# Shaping a nanobody against ribosome-binding factor A

Our target is ribosome-binding factor A from Spirochaetales: MGNFRLQKVEHQITQIVSELILKGEIKDHRVNSMLSISAVEVSRDLAYARIHISAFLKDRELGEAVEGLNSAAGFIQRQLGKRMRTRNTPKLTFVRDDGISKGFEVTQKLKELNVQQQEPGEDDPSGSDSHT

Our starting binder is this nanobody: QVQLQESGGGLVQAGGSLRLSCAASGRGVEILTMAWFRQTPGKEREFVAAINRVLGDTLYADSVKGRLTISRGNAKNTVSLQMNVLKPDDTAVYYCAASALEGPGTPDYWGQGTQVTVSS

Folding the sequences together gives this model.
Amino acid sequence: MGNFRLQKVEHQITQIVSELILKGEIKDHRVNSMLSISAVEVSRDLAYARIHISAFLKDRELGEAVEGLNSAAGFIQRQLGKRMRTRNTPKLTFVRDDGISKGFEVTQKLKELNVQQQEPGEDDPSGSDSHT
Amino acid sequence: QVQLQESGGGLVQAGGSLRLSCAASGRGVEILTMAWFRQTPGKEREFVAAINRVLGDTLYADSVKGRLTISRGNAKNTVSLQMNVLKPDDTAVYYCAASALEGPGTPDYWGQGTQVTVSS
């Protein structure tokens, strides 16, 4: 998939999720209308998206808001699927943005390293993945 | 790109009132949320109030509830901060801030600040 197509999907996710937040459609009490999306990272296969959340009050309440968004991730994913034209809607994970929209590339590297650490269980005996 | 311009700062006696305004200008960017922060020398910048420009919802720091009121201004992308019963502790540089849908983080934009000085 080309880089421009990933950026288009990231933009759509930003728009749709931002509208849900702004209109108060997420029914978790920790989620308020003052939250903002500072970055969206979508995997190349469109299976996974990480959404960075910022707020004016960057303390425990932001952490709780991120937890609330993750608790509603299934609902948000369903709403995303209704409004996007893709066949697959990525699974959503919300993370705290601690004041800067830095290191989209750095965050992507960390995600890739985590995936490779989990890969050894594919043909190997140990690990939670071997229990499927 | 968005530019923010504060106005209305100045010197006022304790117990008095002051009204700050902030206007956002720029093309191609929809401002979703506007806010006020303040900073005194030697301290970290402190959140004061924010308003969602779509729903009109507001958020206040506990330290200012009941005395300061943020509201939408008459012009597009404008907000006001009405400051009543001012105390010397309210002395600070007040910054306007804004968040846009596709901006680089939140707050995405900052004004240069306006000085508010409350004398006893």

The site spans a helical face carrying target H11, Q15, E19 and L22, a strand around S36, and loops bearing S33, M34 and F56. At the outset, binder T33, A35, F37, F47, A50 and P107 surround target F56, while CDR2 meets target S33 and M34. Numbering is sequential along each chain, with no antibody scheme. Every structure and binding change we discuss comes from computation, not experiment.

## L101I + G105N

We begin in CDR3 with L101I + G105N, which is predicted to diminish binding. Originally, binder L101 grazes target T14, Q15, S18 and I37, and binder G105 lies near target S38. The candidate cannot be placed reliably, so contacts cannot explain the loss. The starting design remains the running best.

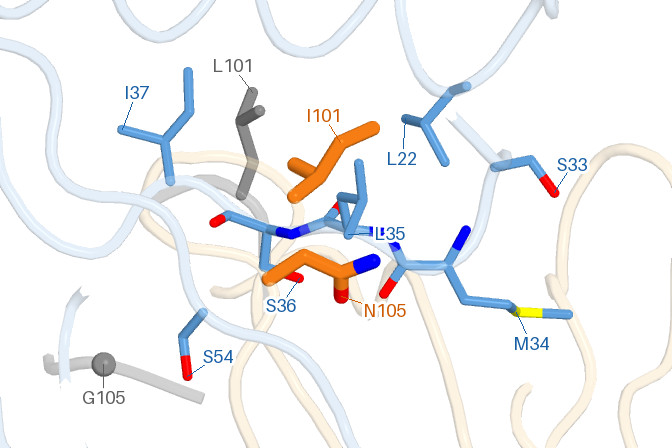
G105N and L101I overlaid on the earlier pose near target L22, S36 and I37, with old side chains gray, new ones orange and target residues blue. Dashes in these pictures mark polar contacts in a single prediction; some don't hold up in repeat predictions, and the text doesn't count them.

## D57Q + S99L + P107I

With D57Q + S99L + P107I, predicted binding is reduced. In the running best, CDR2's D57 hydrogen-bonds to target S33, while in CDR3, S99 skims target S36 and F56, and P107 rests against that phenylalanine. The new pose is uncertain, and we cannot single out a culprit. We keep the start.

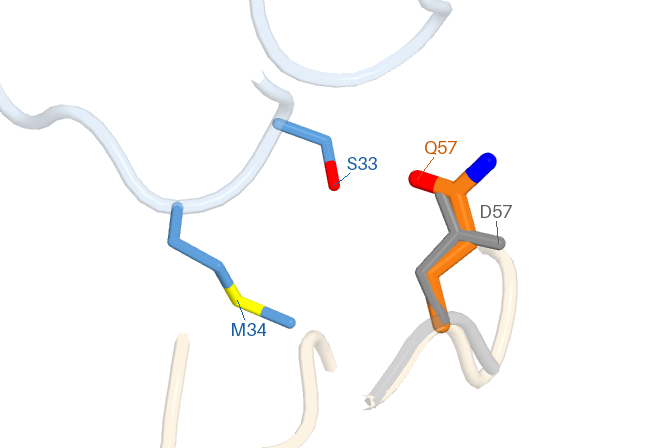
D57Q overlaid on the earlier pose beside target S33 and M34.

## N52R + P104H

N52R + P104H is predicted to diminish binding sharply. CDR2's N52 hydrogen-bonds to target S33, including its backbone, and leans on target M34, whereas CDR3's P104 has no stable partner. A long arginine may not fit where a compact amide does, though no dependable pose emerges to check this. Neither mutation stays.

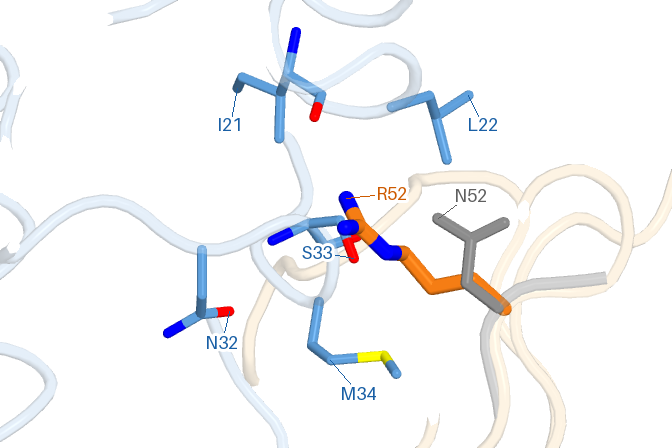
N52R overlaid on the earlier pose near target L22, S33 and M34.

## E30R + P104A

For E30R + P104A, predicted binding is improved, giving us a new running best. Neither original residue touches the target consistently. Now the pose shifts, CDR1's R30 just reaches target E19, and CDR3's A104 brushes target S38. A positive charge plausibly suits that glutamate better than a negative one, and losing proline may relax the loop. Either could contribute.

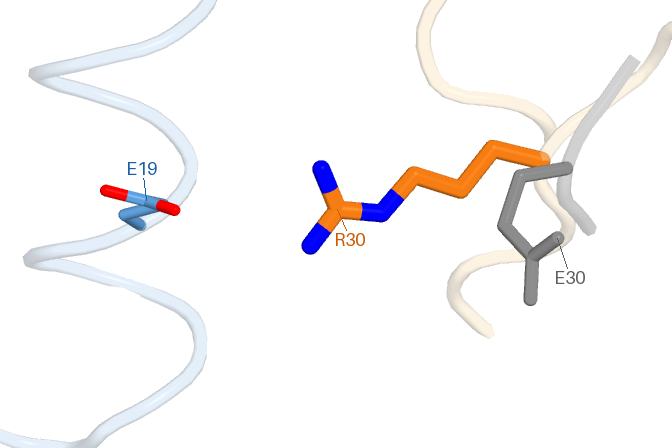
E30R beside target E19.

## I51N + G103A

Next comes I51N + G103A, and predicted binding is greatly reduced. CDR2 position 51 grazes target M34 before and after, while CDR3 position 103 trades a faint contact with target I37 for packing against H11. But the binder shifts: its N52 loses a hydrogen bond to the backbone of target L22, and its T106 loses its bond to target S36 and packing against A55. Perhaps polar asparagine unsettles CDR2 where isoleucine supported the fold. We discard both.

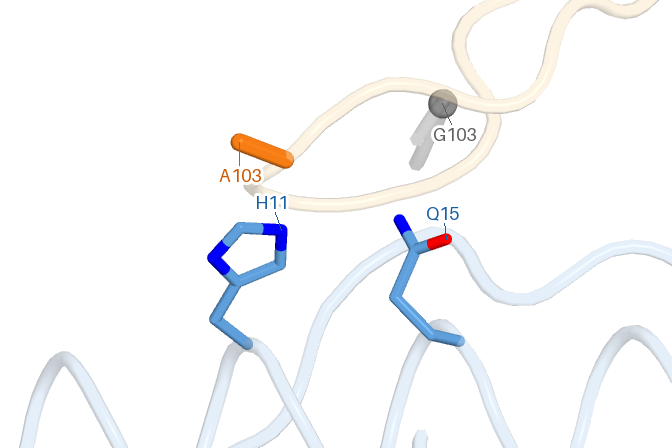
G103A near target H11 and Q15, with the old binder overlaid on the new pose.

## G103P + P107K + D108Y

The CDR3 trio G103P + P107K + D108Y is predicted to boost binding and becomes the running best. Binder D108 had no steady partner, but Y108 hydrogen-bonds to target S36 and S54 and lies against target F56 and I100. Tyrosine's ring and hydroxyl seem well matched to this partly greasy, partly polar patch.

In the shifted pose, binder K107 gives up proline's contact with target F56, binder P103 meets target H11, and binder T106 exchanges its bond to target S36 for backbone pairing with I37. The gain belongs to the mutations together.

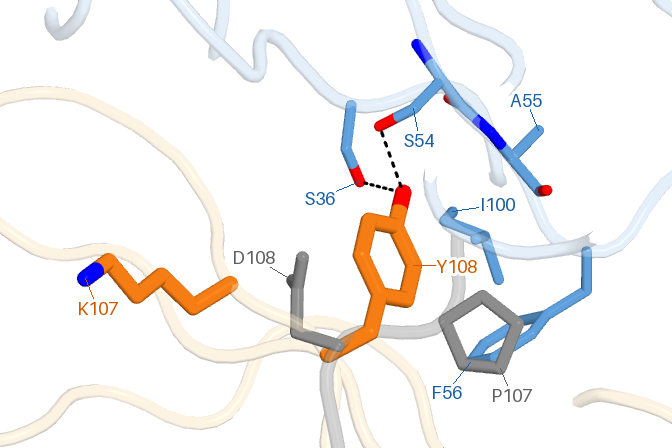
D108Y and P107K near target S36, S54, F56 and I100, with the old binder overlaid on the new pose.

## L32W + N52Y + L59Y

Predicted binding is strongly reduced by L32W + N52Y + L59Y. Beforehand, CDR1's L32 sits against target L22, and CDR2's N52 and L59 against target M34, with the asparagine also bonding to target L22 and S33. Large aromatics may overcrowd this region, but the candidate has no trustworthy pose to inspect. The running best stands.

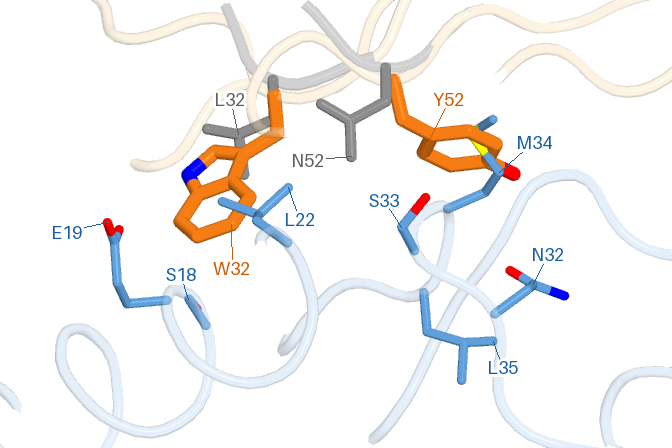
N52Y and L32W overlaid on the earlier pose around target L22, S33 and M34.

## L101G + P103I

L101G + P103I is predicted to diminish binding substantially. Binder I103 contacts target H11, as proline did, but glycine at 101 loses leucine's packing against target Q15. The pose moves, and although binder W110 gains target I100, the salt bridge from binder R30 to target E19 disappears. Leucine may help seat CDR3 on the helix. We set this pair aside.

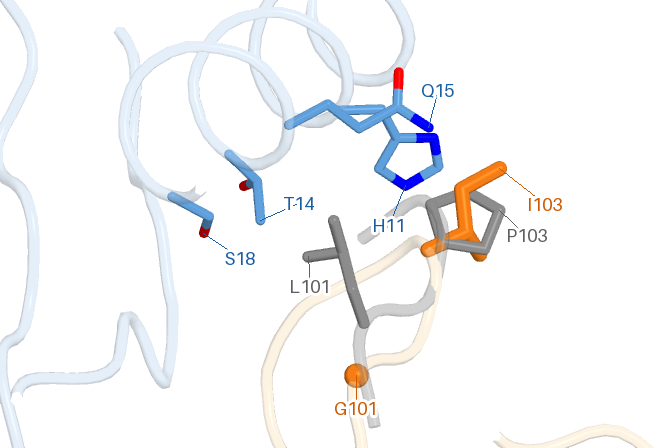
P103I and L101G beside target H11, T14, Q15 and S18.

## L32E + S99A

With L32E + S99A, predicted binding is improved. In CDR1, E32 retains leucine's contact with target L22 and adds a hydrogen bond to target S36, as suits a carbon stem with a polar tip. In CDR3, A99 settles against target F56, which serine only skimmed, plausibly because a methyl group suits the ring better. Both join the running best.

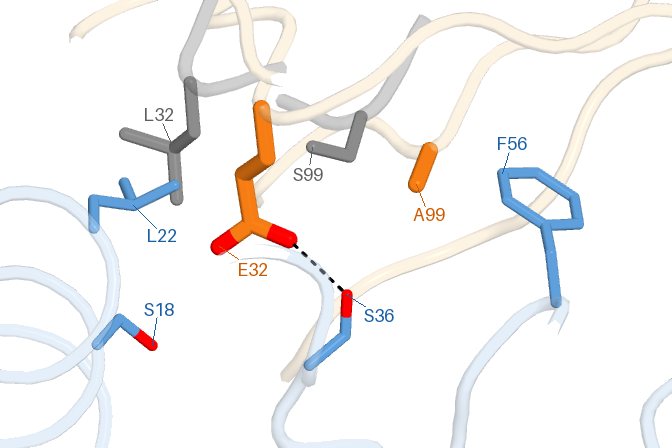
L32E and S99A with target S18, L22, S36 and F56.

## L59I + A98G

The candidate L59I + A98G is predicted to diminish binding. CDR2 position 59 switches from target L57, its current partner, to target M34, while CDR3 position 98 stays marginal to target F56. Binder framework residues R45 and Q112 even gain hydrogen bonds to target S101 and K111. These contacts do not explain the decline, and we keep neither mutation.

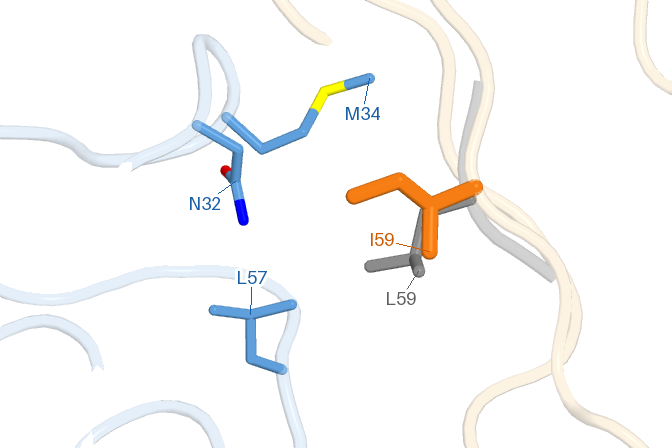
L59I among target N32, M34 and L57.

## E32L + A104P

E32L + A104P restores two starting residues, and predicted binding is reduced. Binder L32 still meets target L22 but cannot bond to target S36. Binder P104 engages more than alanine did, touching target E10 and H11 and bonding through its backbone to target T14 and V40. Meanwhile the pose shifts, and binder L101 leaves target S18. Local gains evidently need not improve the whole, so binder E32 and A104 stay.

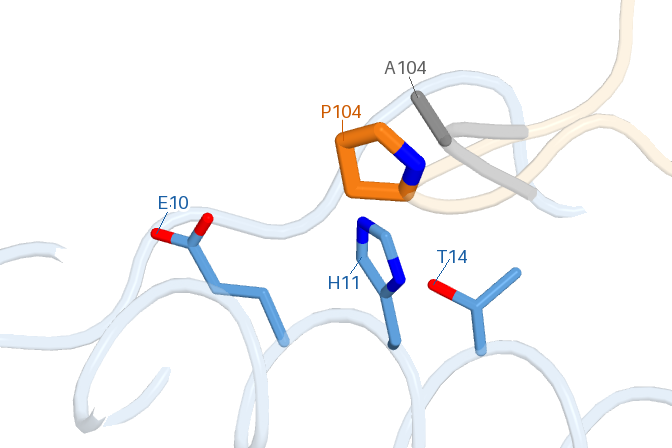
A104P beside target E10, H11 and T14.

## R53M + P103I

R53M + P103I is predicted to boost binding, and we carry both forward. CDR2 position 53 has no lasting target contact with either side chain. Binder I103 keeps the packing against target H11 and adds a backbone hydrogen bond to target Q15, perhaps because the backbone is freed from proline's ring. The same mutation fared badly alongside L101G, which suggests that losing leucine was the trouble there.

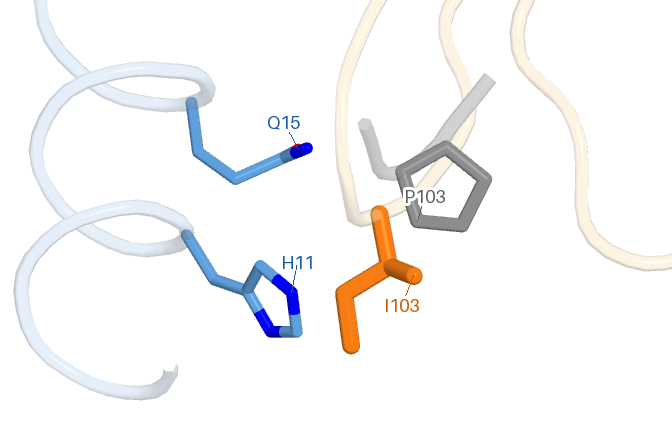
P103I with target H11 and Q15.

## E102L + A104L

Under E102L + A104L, predicted binding is reduced. Binder L104 rests on target H11, which alanine only brushed. However, binder positions 102 and 103 lose their backbone bonds to target Q15, and binder L101 loses its packing there. The leucines may bend CDR3 away from this glutamine. We leave them behind.

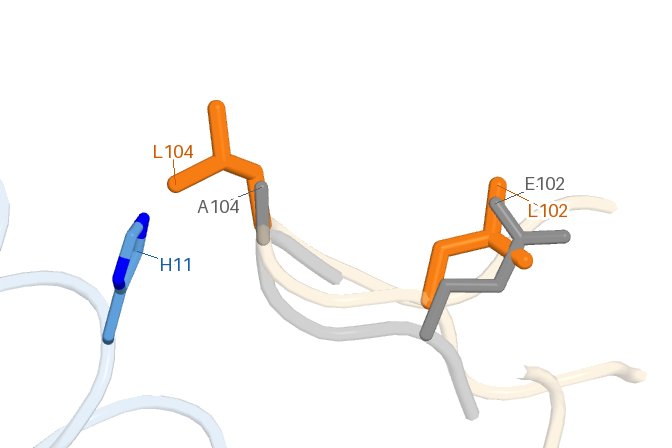
A104L and E102L with target H11.

## E32L + I103G + A104P

The reversions E32L + I103G + A104P are predicted to diminish binding markedly. Binder L32 forfeits the bond to target S36, and binder G103 only grazes the helix that isoleucine held. Binder P104 meets target H11 and bonds to T14, but binder L101 leaves target Q15 and S18, and binder N52 loses its bond to the backbone of target S33. The disruption seems to span all three CDRs, and the running best holds.

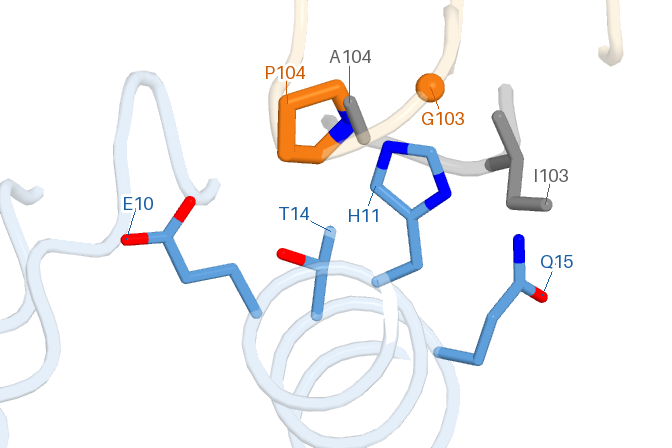
A104P and I103G near target E10, H11, T14 and Q15.

## I51L + Y108M

For I51L + Y108M, predicted binding is reduced. Binder position 51 remains in faint contact with target M34. Methionine at 108 keeps target F56 but loses tyrosine's bonds to target S36 and S54 and its packing against S54 and I100. Binder E32 also loses its bond to target S36. Hydrophobicity alone appears insufficient here, and neither mutation is adopted.

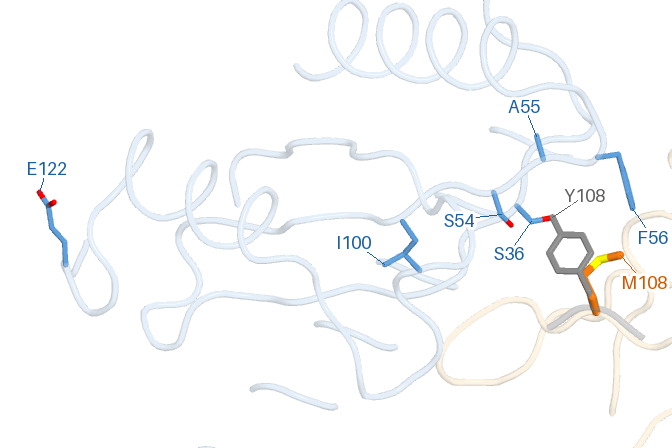
Y108M among target S36, S54, F56 and I100.

## A50W + Y108L

A50W + Y108L is predicted to diminish binding severely. Of tyrosine's partners, binder L108 retains only target F56. In CDR2, W50 presses against target S33, M34 and F56, where alanine merely grazed M34. The pose shifts, breaking hydrogen bonds from binder E32 to target S36 and from binder N52 and D57 to target S33. Tryptophan may wedge the surfaces apart, and we drop the pair.

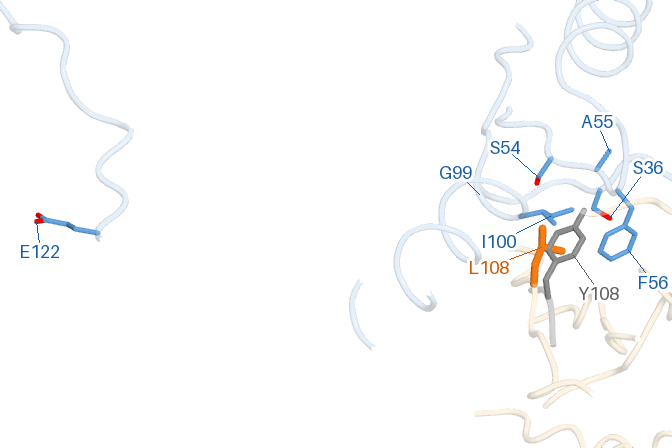
Y108L among target S36, S54, F56 and I100.

## E102P + Y109F

With E102P + Y109F, predicted binding is greatly reduced. Binder P102 loses the backbone bond to target Q15, as leucine did. Binder position 109 has no steady target contact either way, yet binder L101 leaves target S18 and binder Y108 loses its bond to target S36. A change in CDR3's shape could account for this. The running best is retained.

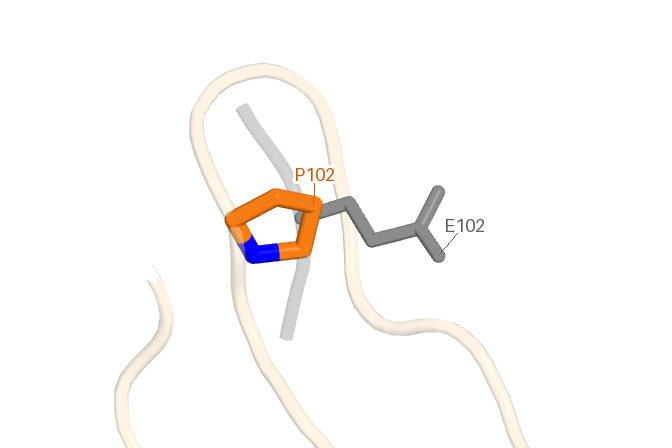
E102P, with no target residue near enough to draw.

## What this target wants

The overall best is the candidate produced by R53M + P103I: QVQLQESGGGLVQAGGSLRLSCAASGRGVRIETMAWFRQTPGKEREFVAAINMVLGDTLYADSVKGRLTISRGNAKNTVSLQMNVLKPDDTAVYYCAAAALEIAGTKYYWGQGTQVTVSS

Relative to the start, it carries E30R + L32E + R53M + S99A + G103I + P104A + P107K + D108Y. Predicted binding is greatly improved, and the interface is modelled with confidence.

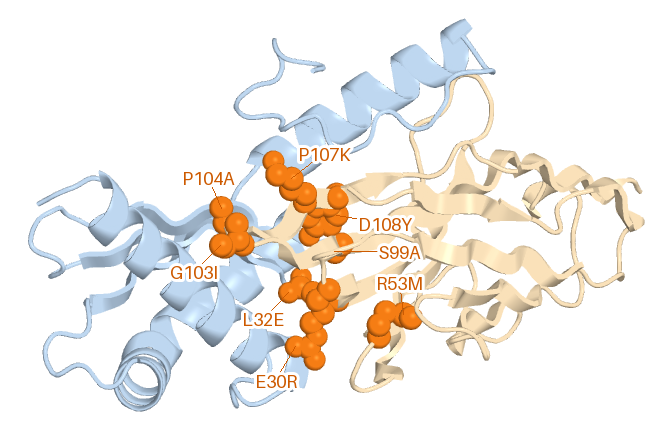
The final complex, with the target pale blue, the binder pale orange and side chains that differ from the start as orange spheres.

Because mutations always come in groups here, our lessons about single positions are inferences. The predictions favor a hydrophobic enclosure for target F56, including small binder residues A35, A97 and A99 and the aromatics F37, F47 and W110. At binder 108 they favor tyrosine, which joins that enclosure while bonding to target S36 and S54.

Around this core, they favor well-placed polar groups: binder R30 opposite target E19, binder E32 spanning target L22 and S36, and short binder N52 and D57 at target S33. In CDR3, they favor aliphatic L101 and I103 along the target helix, a small A104, and a backbone positioned to bond with target Q15 and I37.

They disfavor candidates that put bulky residues at binder 50 or 52, strip 101 or 103 to glycine, replace E102 with leucine or proline, or swap Y108 for a purely hydrophobic side chain. Above all, the predictions favor new contacts that leave the surrounding hydrogen-bond network largely intact.